Q: What surface of the target does this binder cover?

A: A largely helical patch of a GP-PDE domain-containing protein from Helicobacter, where hydrophobic side chains lie among charged and polar ones and loops line the edge. The binder is a 66-residue, three-helix miniprotein. All structures and binding outcomes here are computed predictions, not measurements.

Q: Here is the target: MIIIGYYPIVSESFSKISDIEGIDNTQGLVWFDSSDDKMFFLSRFCLQNNVPYAVKIENIKDLLIYANLKAKYVLLQKSPEKYQKIAETYLLDTKILYIIEEIEEIEEIAKMGIDGVIFEQVLC

And the starting binder, our first baseline: QSRSEAIRDFTRRYRQAEAAGASEAELQRLQEEFFSQLVAVNEREQRQGQPPGDNSRFARMARRNQ

Predicted complex (target, then binder):
Amino acid sequence: MIIIGYYPIVSESFSKISDIEGIDNTQGLVWFDSSDDKMFFLSRFCLQNNVPYAVKIENIKDLLIYANLKAKYVLLQKSPEKYQKIAETYLLDTKILYIIEEIEEIEEIAKMGIDGVIFEQVLC
Amino acid sequence: QSRSEAIRDFTRRYRQAEAAGASEAELQRLQEEFFSQLVAVNEREQRQGQPPGDNSRFARMARRNQ
């Protein structure tokens, strides 16, 4: 299971972007809300320029689209088991990260077979 | 044209078109033109590398991939 943002585990940093101008001054993974990715411009830019990225999504359609756009992660707030089943059915390379607040949530999420978790403070 | 110059030029043109009321189709054409320009930039960087002393993210990424 991937665990992002819990000491002592070394994990990627996440930098929120709202436009491509800011990418040049970032390190680590960039991320954005799917609602901010109008016409898939941010995701396509990242793909074409080999910038690893994550996307916070709200629906299964976006999981499938962003997986085809080579997103490294998708970030979820709810129903991770539904998304995980689809990702496994189609053998998606994109990994699912469920957003959690407390370490105690990990055991339940792990029992669902979810790819990983990310602590909400990493996204702030 | 450098990547940074292409990005700044595109952003300016895109914002100007939005302010002028450009349709979604017109904005999409600007984006496709920009992606075509980036193909040339990426190919040039693959052949020539980045200028010495460039510490931008894209320059650091290109150096690591060599």

What does F35S do in the binder's second helix?

A: It is predicted to be harmful. The binder's Phe35 lies against target Phe41, Arg44, Phe45 and Gln48, and serine probably leaves too little side chain to cover them. The mutant has no reliably modelled bound position, so its contacts are unknown.

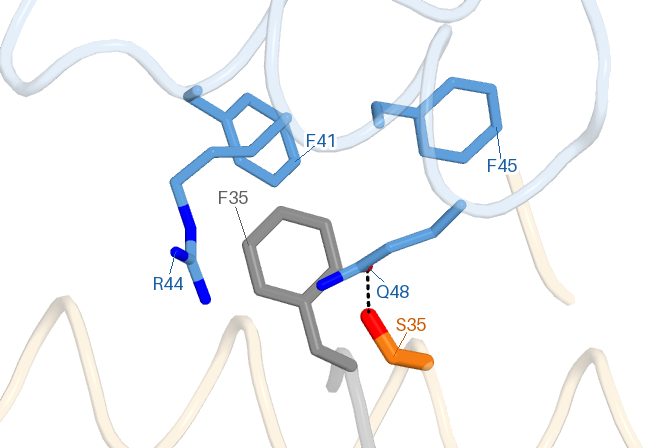
F35S, with the old side chain gray, the new one orange, and target Phe41, Arg44, Phe45 and Gln48 blue. Each close-up shows one of several predicted models, with close polar atoms joined by dashes; the text counts only contacts that most of the models share.

Q: What about Y14W with F58Y?

A: The pair is predicted to be harmless but no gain, so the baseline stays. Trp14 only grazes target Met39, where Tyr14 rested. Tyr58 keeps the old ring's contacts with target Ile23, Phe45, Asn49 and Val51, though several binder contacts with target Asp24 disappear.

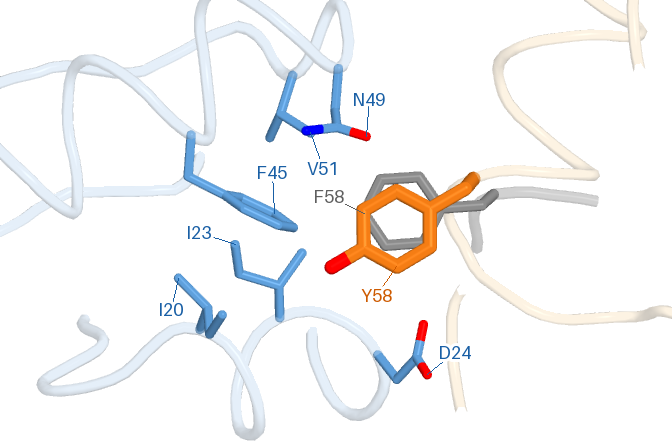
F58Y among target Ile23, Asp24, Phe45, Asn49 and Val51.

Q: And S56G, in the loop before the third helix?

A: This substitution is predicted to be helpful and joins the baseline. Ser56 hydrogen-bonds to target Asp24, which glycine hardly reaches, but binder Arg57 gains a hydrogen bond to the backbone of target Ile23 and contact with Val51. A more flexible loop may let the arginine settle better.

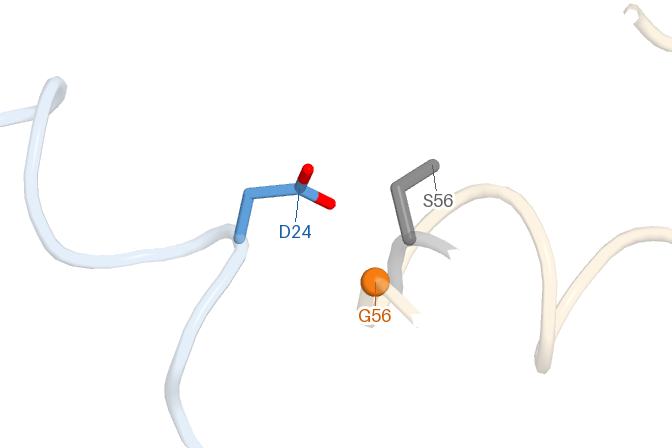
S56G beside target Asp24.

Q: How do F34W and R57N fare together?

A: They are predicted to be very harmful, and no trustworthy complex emerges. In the baseline, Phe34 touches target Ile20, Phe41 and Phe45, while Arg57 hydrogen-bonds to target Ile23, Asp24, Thr26 and Gly28. Tryptophan may be too bulky, or asparagine too short; the pair cannot tell us which.

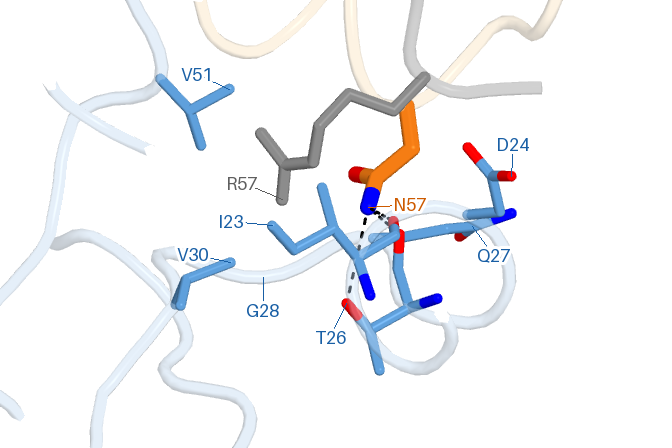
R57N with target Ile23, Asp24, Thr26 and Gly28.

Q: What happens with E32W in the second helix?

A: The prediction is that it is harmful. Glu32 forms a salt bridge with target Arg44. Tryptophan still leans on that arginine, but its ring apparently does not make up for the lost charge pairing.

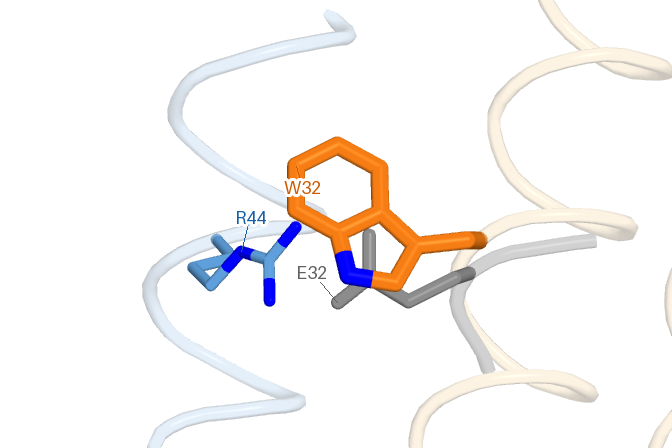
E32W next to target Arg44.

Q: Back at binder position 35, what about F35L?

A: Leucine is predicted to be helpful, and the baseline now carries it alongside S56G. It meets the same target residues as phenylalanine and keeps the backbone hydrogen bond to Gln48. Binder Phe10 also reaches target Ile20, while binder Ile7 leaves target Phe45. Given the serine result, the site seems to want a substantial hydrophobic group, though not necessarily a ring.

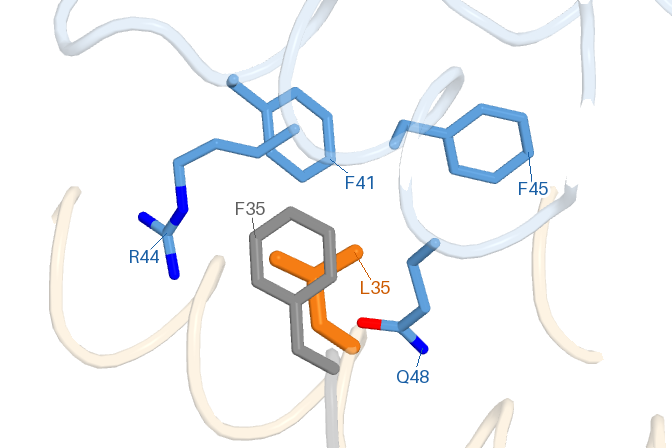
F35L facing target Phe41, Arg44, Phe45 and Gln48.

Q: And L38E, a turn further along?

A: It is predicted to be harmless, with no real change, and is not kept. Glutamate lies against target Phe45 as leucine does. In the first helix, binder Ser4 gains a hydrogen bond to target Asp24 and binder Arg15 loses its salt bridge to target Glu21, shifts that may offset each other.

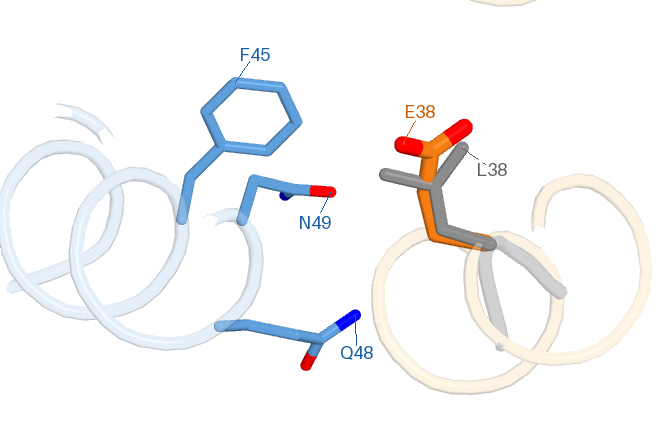
L38E near target Phe45, Gln48 and Asn49.

Q: What if G56S puts the loop serine back?

A: The reversal is predicted to be harmful, so glycine stays. Serine regains its hydrogen bond to target Asp24, and binder Asp54 moves away from that like charge. Both look favorable, so the contacts do not explain the result; backbone freedom may matter more.

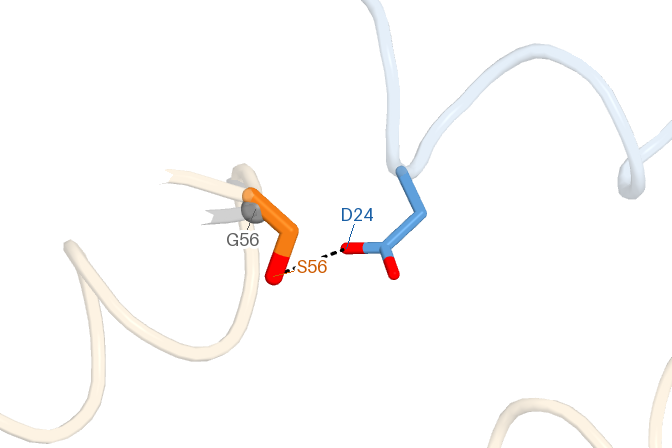
G56S beside target Asp24.

Q: How about F34Y with M61F?

A: This mutant is predicted to be severely harmful and cannot be placed on the target with confidence. Tyrosine adds a hydroxyl where Phe34 faces hydrophobic target residues, and a rigid ring replaces the flexible Met61 beside target Asn50 and Val51. Either could be responsible.

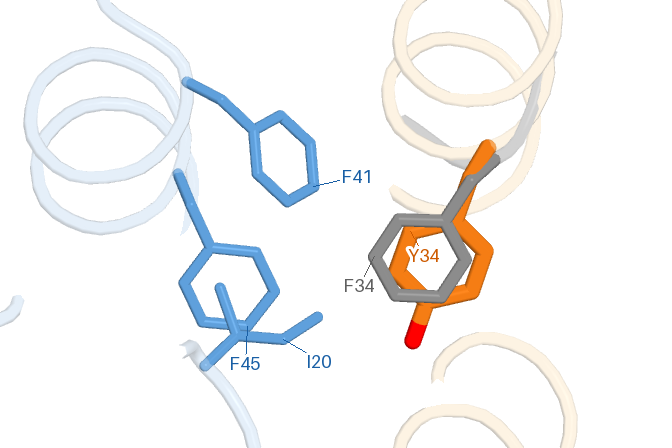
F34Y with target Ile20, Phe41 and Phe45.

Q: What does F58A do in the third helix?

A: It is predicted to be very harmful. Phe58 spans target Ile23, Asp24, Phe45, Asn49 and Val51, whereas alanine makes no lasting contact, and binder Arg57 and Arg60 lose hydrogen bonds too. Since tyrosine is tolerated in the earlier pair, a large ring probably anchors this helix.

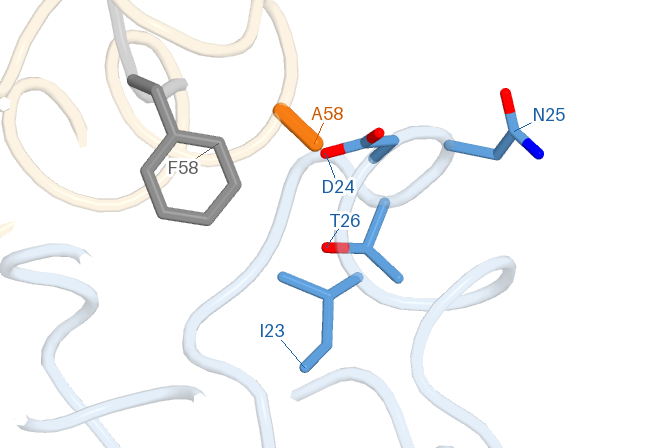
F58A, with the old binder laid onto the new pose, near target Ile23, Asp24, Asn25 and Thr26.

Q: And R57Y combined with M61H?

A: Together they are predicted to be strongly harmful. Tyr57 covers much the same surface as arginine but lacks its hydrogen bonds to target Ile23, Thr26 and Gly28. His61 bonds to the backbone of target Asn50 and touches Pro52 instead of Val51. The lost arginine network is a plausible cause, though it is not isolated.

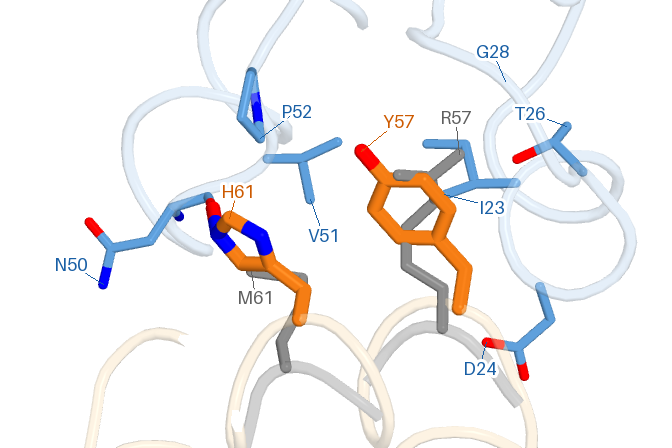
R57Y and M61H with target Ile23, Asp24, Thr26, Gly28, Asn50, Val51 and Pro52.

Q: What about D54S in the binder's loop?

A: This one is predicted to be harmless, leaving the baseline as it is. Asp54 sits near the negative charge of target Asp24, and serine has no persistent partner. Any repulsion there seems to cost little.

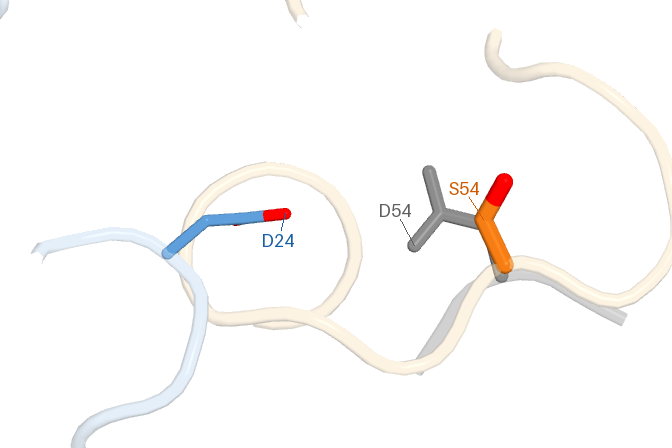
D54S near target Asp24.

Q: How does R3M do with S36P?

A: The pair is predicted to be very helpful, and both are carried forward. In the first helix, Met3 trades arginine's hydrogen bond to target Asn49 for hydrophobic contact with Phe45. Binder Ser4 and Ile7 engage target Asp24, and binder Arg15 adds a salt bridge to target Asp19, while binder Phe34 loses its contacts. Neither Ser36 nor Pro36 steadily touches the target, but proline could bend the second helix, so neither substitution gets sole credit.

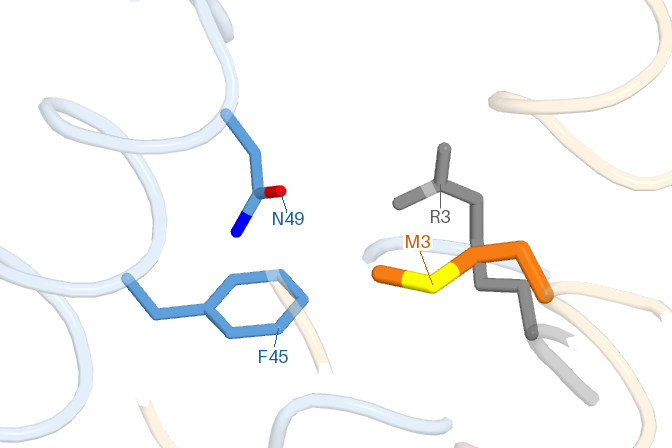
R3M with target Phe45 and Asn49.

Q: What about E32M with N42G?

A: That combination is predicted to be very harmful. Met32 merely brushes target Arg44, with no salt bridge, and Gly42 gives up asparagine's hydrogen bond and close fit with target Asn49. Binder Met3 also leaves target Phe45. Both polar losses may contribute.

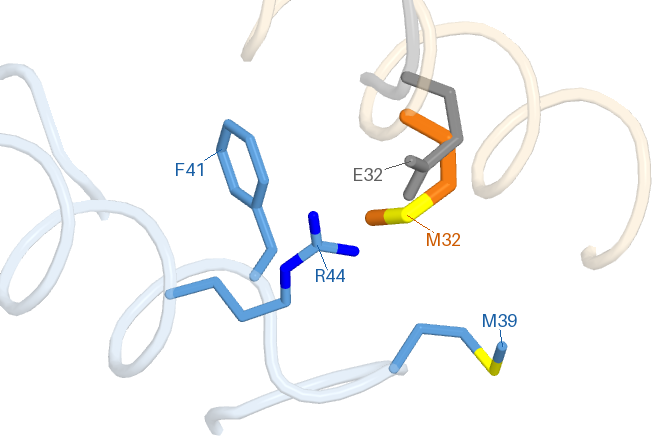
E32M near target Met39, Phe41 and Arg44.

Q: And M61Q alone?

A: Glutamine is predicted to be harmful. Met61 only skims target Asn49 and Asn50 in this baseline, and Gln61 skims Asn50, so direct contacts explain little. Binder Asn42 does lose its packing against target Asn49, which suggests an indirect effect.

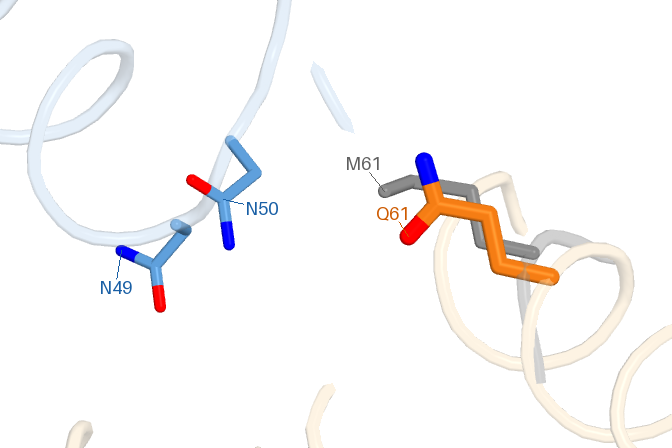
M61Q beside target Asn49 and Asn50.

Q: What does N42S do in the second helix?

A: It is predicted to be highly harmful. Serine is polar but apparently too short to reach target Asn49, which Asn42 both touches and hydrogen-bonds. Binder Met3, Ile7 and Val39 lose contacts as well, so the asparagine may help hold the binder in position.

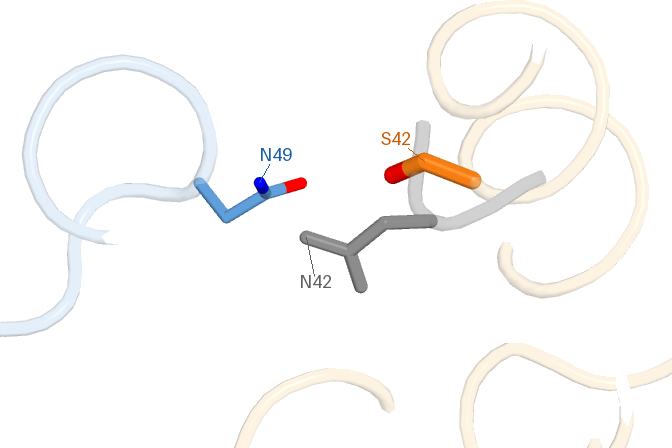
N42S next to target Asn49.

Q: Which design ranks highest overall?

A: The one carrying R3M, F35L, S36P and S56G, which is predicted to bind far better than the start and has a confidently modelled interface.

Its sequence is: QSMSEAIRDFTRRYRQAEAAGASEAELQRLQEEFLPQLVAVNEREQRQGQPPGDNGRFARMARRNQ

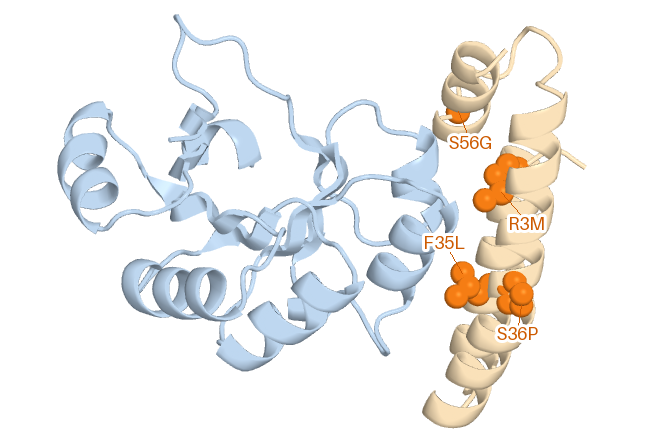
The whole final complex, with the target pale blue, the binder pale orange and the side chains that differ from the start as orange spheres.

Q: So what does this target want from a binder?

A: The predictions favor hydrophobic cover around target Phe41 and Phe45, from leucine at binder position 35 and an aromatic ring at 58. Around that core they favor binder Asn42 bonding to target Asn49, binder Glu32 pairing with target Arg44, and glycine at 56. Binder Arg57 appears well suited to the target backbone from Ile23 to Gly28, and binder Met3 with Pro36 is strongly favored, though both conclusions rest on paired substitutions.

On the binder, the predictions argue against very small side chains at 35, 42 or 58, losing the negative charge at 32, and replacing Met61 with glutamine. Larger rings at 34 are suspect, but appear only in pairs. Positions 38 and 54 tolerate the substitutions tried.